# Substitutions in an antibody Fv designed against MazG

The target is the bacterial NTP pyrophosphohydrolase MazG putative catalytic core domain-containing protein.

Target sequence: MFRDFQNEVKEWTLEAFGEAITADKVERNYRFLEESLELVQALGCTKDEAHQLVEYVFGRDAGEPVQEVGGTMLTLAALCNANAIGMTPAAELELNRVWGKIEQIRARQAAKPKHSPLPQ

Starting Fv, with the heavy and light chains each numbered sequentially: VH: EVQLVESGGGLVQPGGSLRLSCAASGFTFSRYVDHWVRQAPGKGLEWVASIYPEVGHTSYADSVKGRFTISADTSKNTAYLQMNSLRAEDTAVYYCARLEADPDSLSIYHGAMEYWGQGTLVTVSS VL: DIQMTQSPSSLSASVGDRVTITCRASQSIGRLLAWYQQKPGKAPKLLIYSATSLQSGVPSRFSGSRSGTDFTLTISSLQPEDFATYYCQQSLVDQGYTFGQGTKVEIK

A model of the two together, with the target as the first chain:
Amino acid sequence: MFRDFQNEVKEWTLEAFGEAITADKVERNYRFLEESLELVQALGCTKDEAHQLVEYVFGRDAGEPVQEVGGTMLTLAALCNANAIGMTPAAELELNRVWGKIEQIRARQAAKPKHSPLPQ
Amino acid sequence: EVQLVESGGGLVQPGGSLRLSCAASGFTFSRYVDHWVRQAPGKGLEWVASIYPEVGHTSYADSVKGRFTISADTSKNTAYLQMNSLRAEDTAVYYCARLEADPDSLSIYHGAMEYWGQGTLVTVSS
Amino acid sequence: DIQMTQSPSSLSASVGDRVTITCRASQSIGRLLAWYQQKPGKAPKLLIYSATSLQSGVPSRFSGSRSGTDFTLTISSLQPEDFATYYCQQSLVDQGYTFGQGTKVEIK
């Protein structure tokens, strides 16, 4: 399941944005962090709590990327369990849905400021 | 052997209501999407509504929004279509269809309608 | 909703012919397109999902292809049981699950 999902996401980003934006590591960081914050906000995390966690995490040394990916997957699953959210169905629905929004998403990408984490 | 059986069709006056049922049997996976698709006499296929019970997601064609409600009773492996404020243009054979997924696959992602029932006729006429 | 334009609306063919039916989406849908076969008085039957993937139990003479928003169903050698109406369908959630208007394949 995870290999197929990752491959389908790559196909989608390549079709939506092309190779350069798909491979932009900084852009990938910004979009992942933004979506992660939107998720916890929807589930009741406050702005002050998010800021406290920023200080905690960035006040420590960076971890190993492969290990942190594993931790992200484990904690996302735990969050979904606590909220009775089916993680696989949510992922499948969203991947299907975003195909219908490519032109809308391209317009947002073209309008955002250079060198900014914000989508504006 | 998997099977979908629709019931609840019949003759109803304009403005009336009907409830269609789709009883599923022989399916082994808990992940599935159920659809209602209708076909007016001599016409093509038209999607009506869908439900993904595991996540509670529903969607409707614009032509039926506010009038039709799709629901599911997963304990009975049955989907329902409550049709209110019926109009002559709702006259059709109503099919239920199912897409199910192995827990380890992306079968739900492709969205195609894998299994179909035989249909039930709804006639809206005075 | 995404519109699906299917052509031709009907065609006549002989057993053994190669048959090609096309479908165009009004916007990008990736590979999220299915093909169905329907015989008179029967429910539709899924032939192809994800534009090119053959459904289990469907004969290998059926194939699908994609070029951008243009999709093709091909029957390599038409058989007597293949005379039916064929529908394409875009399979995106929240985009109407829109069917093409159908292509009737008839005996010449």

All structures and outcomes described here come from computation, not experiment.

## Round 1: heavy D104F and light R31K

Heavy D104, in CDR-H3, grazes target M1, while light R31, in CDR-L1, forms salt bridges with target E8 and E11. In simulations of the complex, the double variant is predicted to bind more favorably than the starting design. It becomes the template, the design on which further substitutions are made and judged.

Light K31 keeps both salt bridges, and heavy F104 makes no lasting contact. Heavy S107 gains a backbone hydrogen bond to target E92, whereas heavy R31 loses its salt bridge to that residue. Removing an aspartate near an acidic surface may help, but neither substitution can be credited alone.

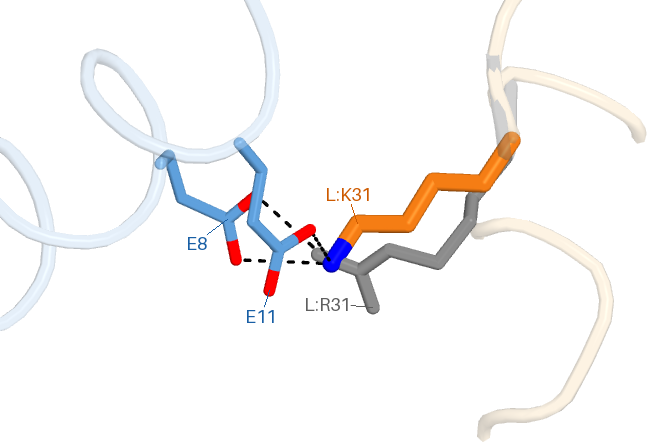
Light R31K with target E8 and E11, showing the old side chain in gray, the new one in orange and target residues in blue. In every panel, a dashed line is a polar contact in that particular model; only those that persist from model to model count as bonds in the text.

## Round 2: light L32R and S91P

Light L32, in CDR-L1, rests against target N96 and W99, and light S91, in CDR-L3, makes a backbone hydrogen bond to N96. For this variant, predicted affinity declines sharply, and the template is unchanged.

Light R32 pairs with target E8 and still touches W99, while light P91 retains the backbone bond. However, heavy S107 and I108 lose their backbone bonds to target E92. The added salt bridge probably cannot offset this disturbance of CDR-H3.

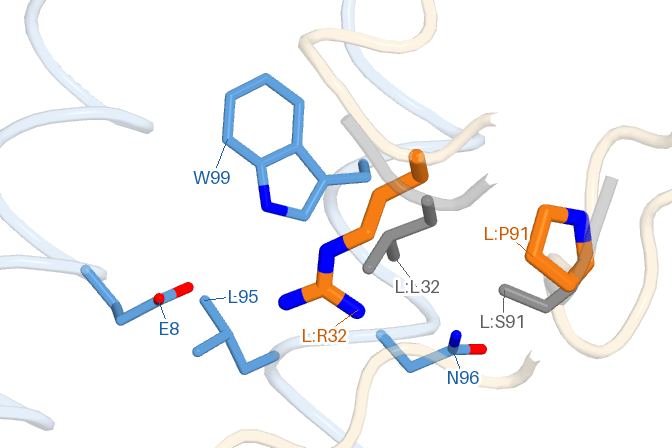
Light L32R and S91P with target E8, L95, N96 and W99.

## Round 3: heavy Y109L

Heavy Y109, in CDR-H3, contacts target E8, E92, L95, N96 and W99. It makes backbone hydrogen bonds to E92 and N96 and a further hydrogen bond to W99. With leucine swapped in, the Fv is a weaker binder in the model, so tyrosine stays.

Heavy L109 keeps target E8, L95 and N96 but loses E92 and W99. Hydrophobicity alone seems insufficient at this partly polar site, which likely suits tyrosine's broad ring and hydroxyl.

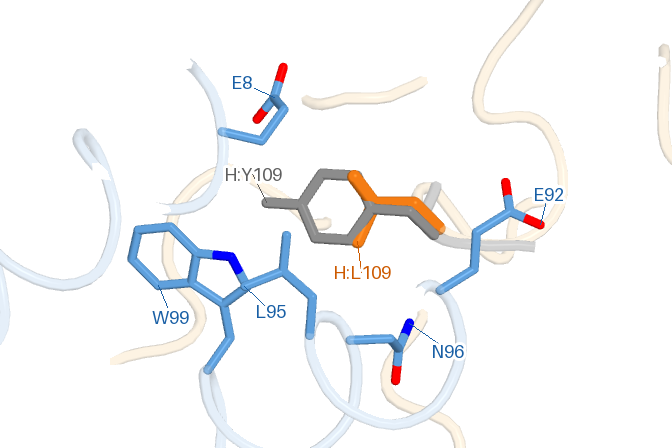
Heavy Y109L with target E8, E92, L95, N96 and W99.

## Round 4: heavy H110G and light L32P

Heavy H110, in CDR-H3, has no persistent target contact, whereas light L32 touches target N96 and W99. The simulated variant is expected to bind far less favorably than the template and is discarded.

The complex cannot be modelled reliably, so no new contacts can be assigned. Glycine loosens a backbone and proline restricts it, and either could distort a binding loop.

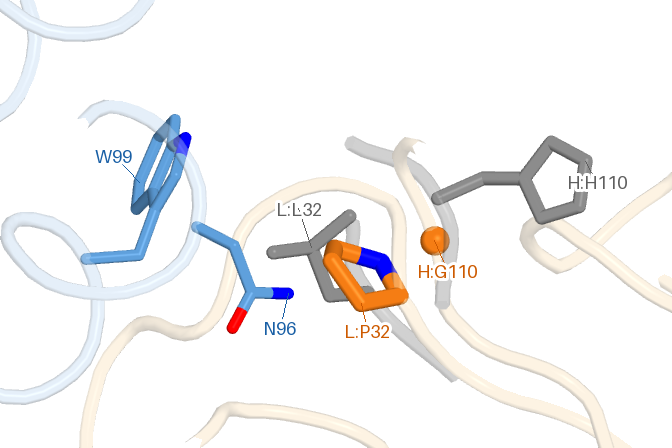
Light L32P and heavy H110G with target N96 and W99.

## Round 5: heavy L106Y

Heavy L106, in CDR-H3, lies against target M1, D4, F5 and E92. Computed affinity holds about steady with tyrosine, and the template keeps leucine.

Heavy Y106 retains target D4 and E92 and hydrogen-bonds to the M1 backbone. The F5 contact disappears, as does the bond from heavy S107 to target E92. These gains and losses may roughly cancel.

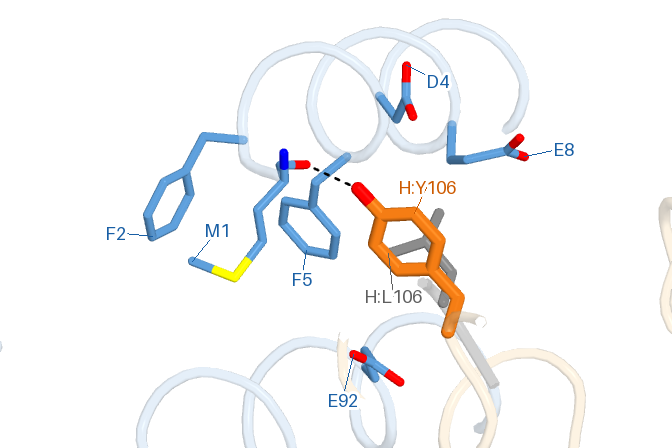
Heavy L106Y with target M1, F2, D4, F5, E8 and E92.

## Round 6: heavy L106A and Y109D

Heavy L106 covers the target's N-terminal residues and E92, while heavy Y109 spans target E8, E92, L95, N96 and W99. Swapping in alanine and aspartate gives a weaker predicted binder, and neither is kept.

Heavy A106 makes no stable contact. Heavy D109 loses target W99 and brings a negative charge close to target E8. Reduced packing and charge repulsion are both plausible causes.

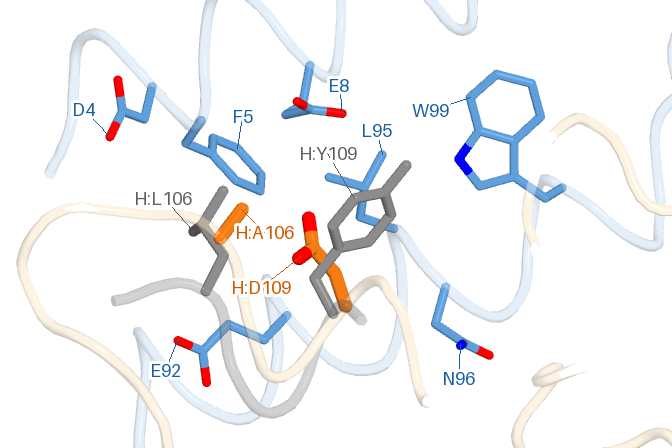
Heavy Y109D and L106A with target D4, F5, E8, E92, L95, N96 and W99.

## Round 7: heavy Y109L and light K31H

This round replaces both heavy Y109, with its hydrogen bonds to target E92, N96 and W99, and light K31, which bridges target E8 and E11. In simulations, the variant is predicted to bind less favorably than the template and is set aside.

Heavy L109 again loses target E92 and W99. Light H31 touches W99 but forms neither salt bridge, as expected of a mostly uncharged side chain. Because Y109L is unfavorable by itself, the histidine's share of the decline is uncertain.

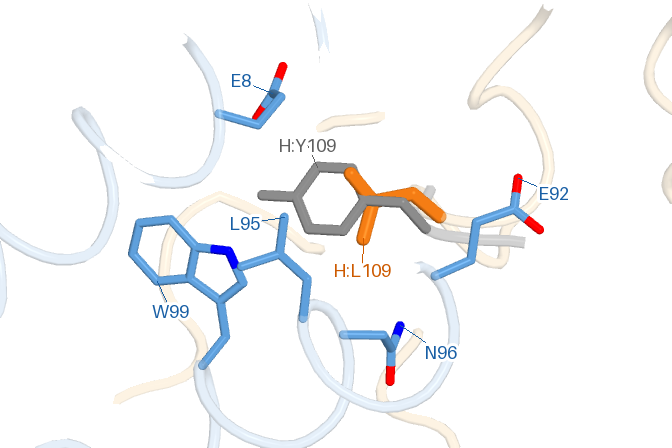
Heavy Y109L with target E8, E92, L95, N96 and W99.

## Round 8: heavy S107L

Heavy S107, in CDR-H3, makes a backbone hydrogen bond to target E92. Predicted affinity declines for the leucine variant, so serine remains.

Heavy L107 only brushes E92. Nearby, heavy I108 loses target L93, and heavy Y109 loses its hydrogen bonds to target E92 and W99. Although the original bond uses the backbone, the side chain appears to matter, perhaps because a small polar residue lets the loop sit close.

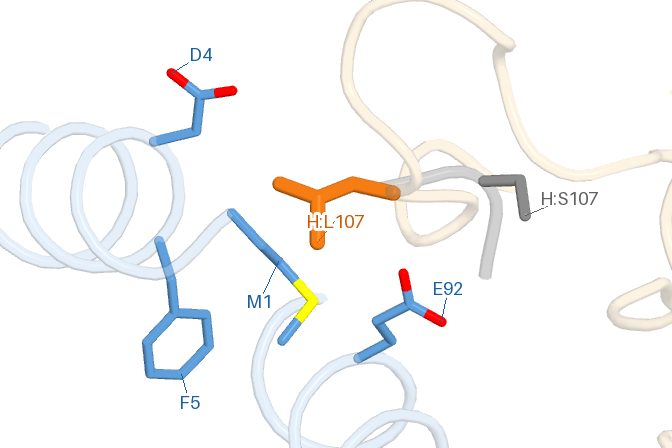
Heavy S107L with target M1, D4, F5 and E92.

## Round 9: heavy Y109K and H110Q

Heavy Y109 reaches across the target from E8 to W99, while its neighbor H110 makes no sustained contact. With lysine and glutamine in their places, the Fv is expected to bind more weakly, and the template stands.

Heavy K109 fails to engage the target despite the nearby glutamates. Heavy Q110 instead hydrogen-bonds to target E8 and touches L95, while heavy I108 loses target E92. The loop seems to rearrange, with glutamine only partly filling the tyrosine's role.

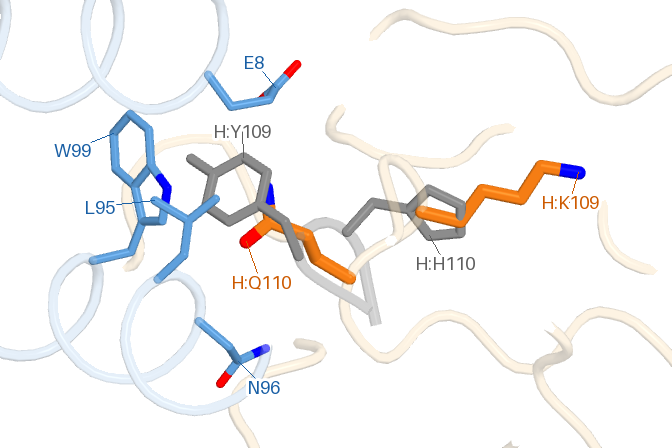
Heavy Y109K and H110Q with target E8, L95, N96 and W99, with the old binder superimposed on the new pose.

## Round 10: heavy I108L and light K31S

Heavy I108, in CDR-H3, contacts target E92 and L93 and bonds to E92 through its backbone. Light K31 pairs with target E8 and E11. The modelled variant binds less favorably than the template and is not retained.

Heavy L108 makes only marginal contact with E92, and heavy S107 and Y109 also lose their backbone bonds to it. Light S31, short and neutral, forms no salt bridge. Either the altered branching in CDR-H3 or the missing charge could be responsible.

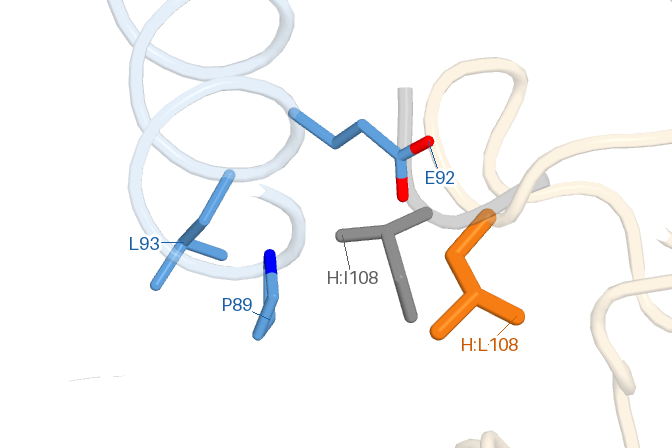
Heavy I108L with target P89, E92 and L93.

## Round 11: heavy L106H and light D94W

Heavy L106 touches target M1, D4, F5 and E92, while light D94, in CDR-L3, only skims target R97 in the template. Computed affinity falls for this pair, and both are dropped.

Light W94 settles against R97, but heavy H106 retains only target D4. Heavy S107 and Y109 lose their backbone bonds to target E92. The looser hold of CDR-H3 may outweigh the tryptophan contact, though the two effects are not separated.

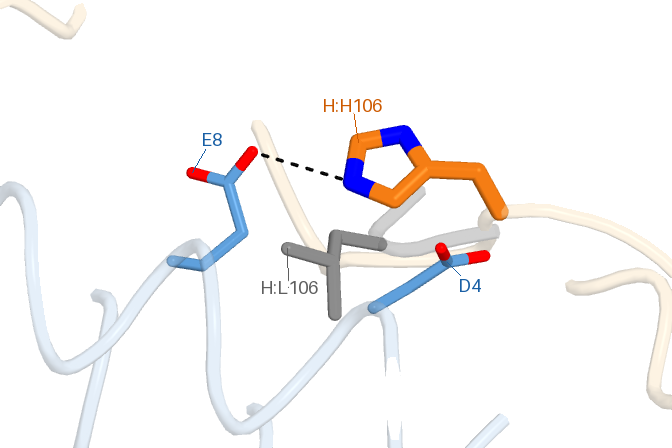
Heavy L106H with target D4 and E8, with the old binder overlaid on the new pose.

## Round 12: heavy S105R and light L32F

Heavy S105, in CDR-H3, lightly touches target M1 and E92, and light L32 sits against target N96 and W99. Introducing arginine and phenylalanine yields a weaker predicted binder, leaving the template as it is.

Light F32 preserves both contacts, and heavy R105 finds no steady partner. Heavy L106 loses target D4 and F5, and heavy I108 no longer packs against target E92. A shift of CDR-H3, caused by either larger residue, could account for the decline.

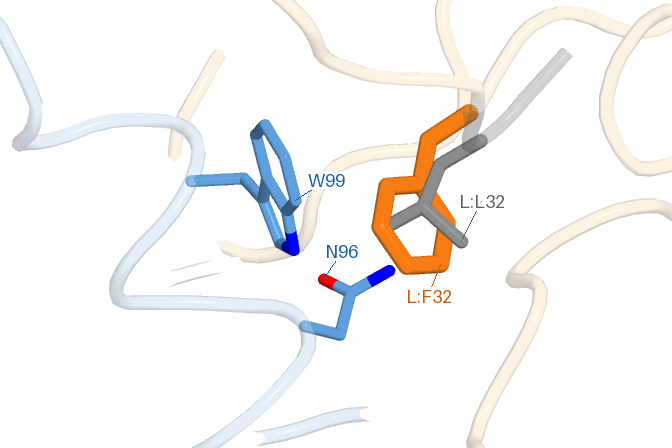
Light L32F with target N96 and W99.

## Round 13: heavy R31N

Heavy R31, in CDR-H1, has no stable target contact in the template. The asparagine variant is predicted to bind more favorably in the simulated complex and becomes the new template.

Heavy N31 makes no stable contact either, so the contacts do not explain the gain. The salt bridge from heavy R31 to target E92 reappears in many of the less favorable variants above, which suggests that it is a poor guide to a better interface.

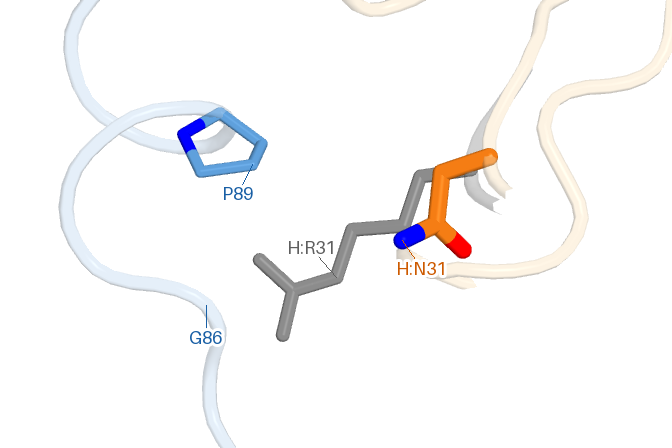
Heavy R31N with target G86 and P89.

## Round 14: light L92F

Light L92, in CDR-L3, leans on target W99. Predicted affinity drops steeply with phenylalanine, so leucine is retained.

Light F92 contacts both W99 and target G100, but light Q95 loses G100 and light S28 loses its hydrogen bond to target E15. The larger, rigid ring may crowd this site and displace neighboring light-chain residues.

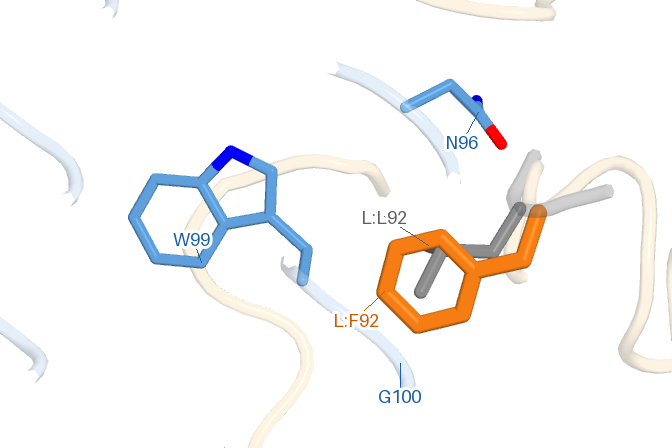
Light L92F with target N96, W99 and G100.

## Round 15: heavy H57I and light S28T

Heavy H57, in CDR-H2, grazes target R97, and light S28, in CDR-L1, hydrogen-bonds to target E15. With isoleucine and threonine swapped in, the Fv is a stronger predicted binder, and both are carried forward.

Light T28 keeps the E15 bond and adds contact with target I102, plausibly through its extra methyl group. Heavy I57 only brushes target L93, which gains contact with heavy Y52 and loses it with light V93. The gain cannot be assigned to one substitution.

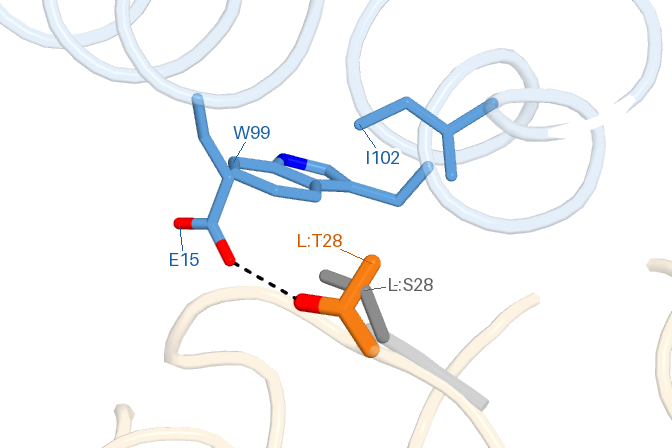
Light S28T with target E15, W99 and I102.

## Final design

The best design carries heavy R31N, H57I and D104F with light S28T and R31K. It is predicted to bind far more favorably than the starting Fv, although its interface is modelled with only moderate confidence.

Final sequence: VH: EVQLVESGGGLVQPGGSLRLSCAASGFTFSNYVDHWVRQAPGKGLEWVASIYPEVGITSYADSVKGRFTISADTSKNTAYLQMNSLRAEDTAVYYCARLEADPFSLSIYHGAMEYWGQGTLVTVSS VL: DIQMTQSPSSLSASVGDRVTITCRASQTIGKLLAWYQQKPGKAPKLLIYSATSLQSGVPSRFSGSRSGTDFTLTISSLQPEDFATYYCQQSLVDQGYTFGQGTKVEIK

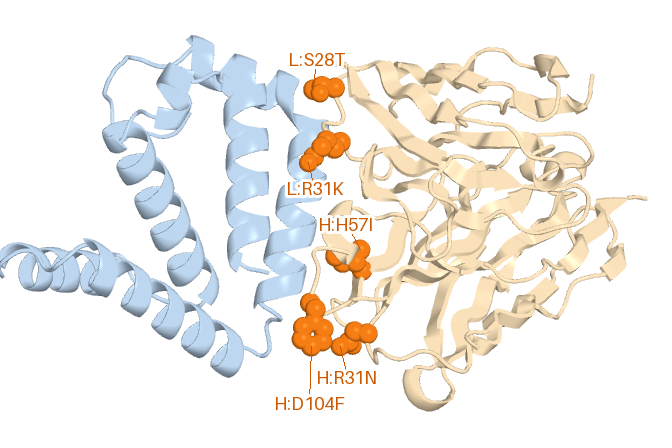
The final complex, with the target in pale blue, the binder in pale orange and side chains that differ from the start as orange spheres.

## What the predictions favor against MazG

The predictions favor a CDR-H3 whose backbone hydrogen-bonds to target E92 through heavy S107, I108 and Y109. This arrangement appears to need a small residue at heavy 107 and tyrosine at heavy 109, which also reaches target N96 and W99. Heavy 106 accepts leucine or tyrosine beside target D4 and E92. Heavy Y52, V55 and I108 provide hydrophobic cover for the target's P89 and L93 patch.

On the light chain, the favored design places positive charges opposite target glutamates, with K31 at E8 and E11 and framework R66 at E15. Light T28 offers a hydroxyl to target E15 and nonpolar contact to I102. Leucines at light 32 and 92 fit against target W99, while light S91 and V93 make backbone bonds to target N96. Light D94 pairs with target K101.

The predictions argue most directly against leucine at heavy 107 or 109 and phenylalanine at light 92. Evidence from paired substitutions also cautions against acidic residues near target E8, loss of the charge at light 31, and new prolines or glycines in the binding loops. An extra salt bridge or aromatic contact is not favored when it comes at the expense of the existing hydrogen bonds.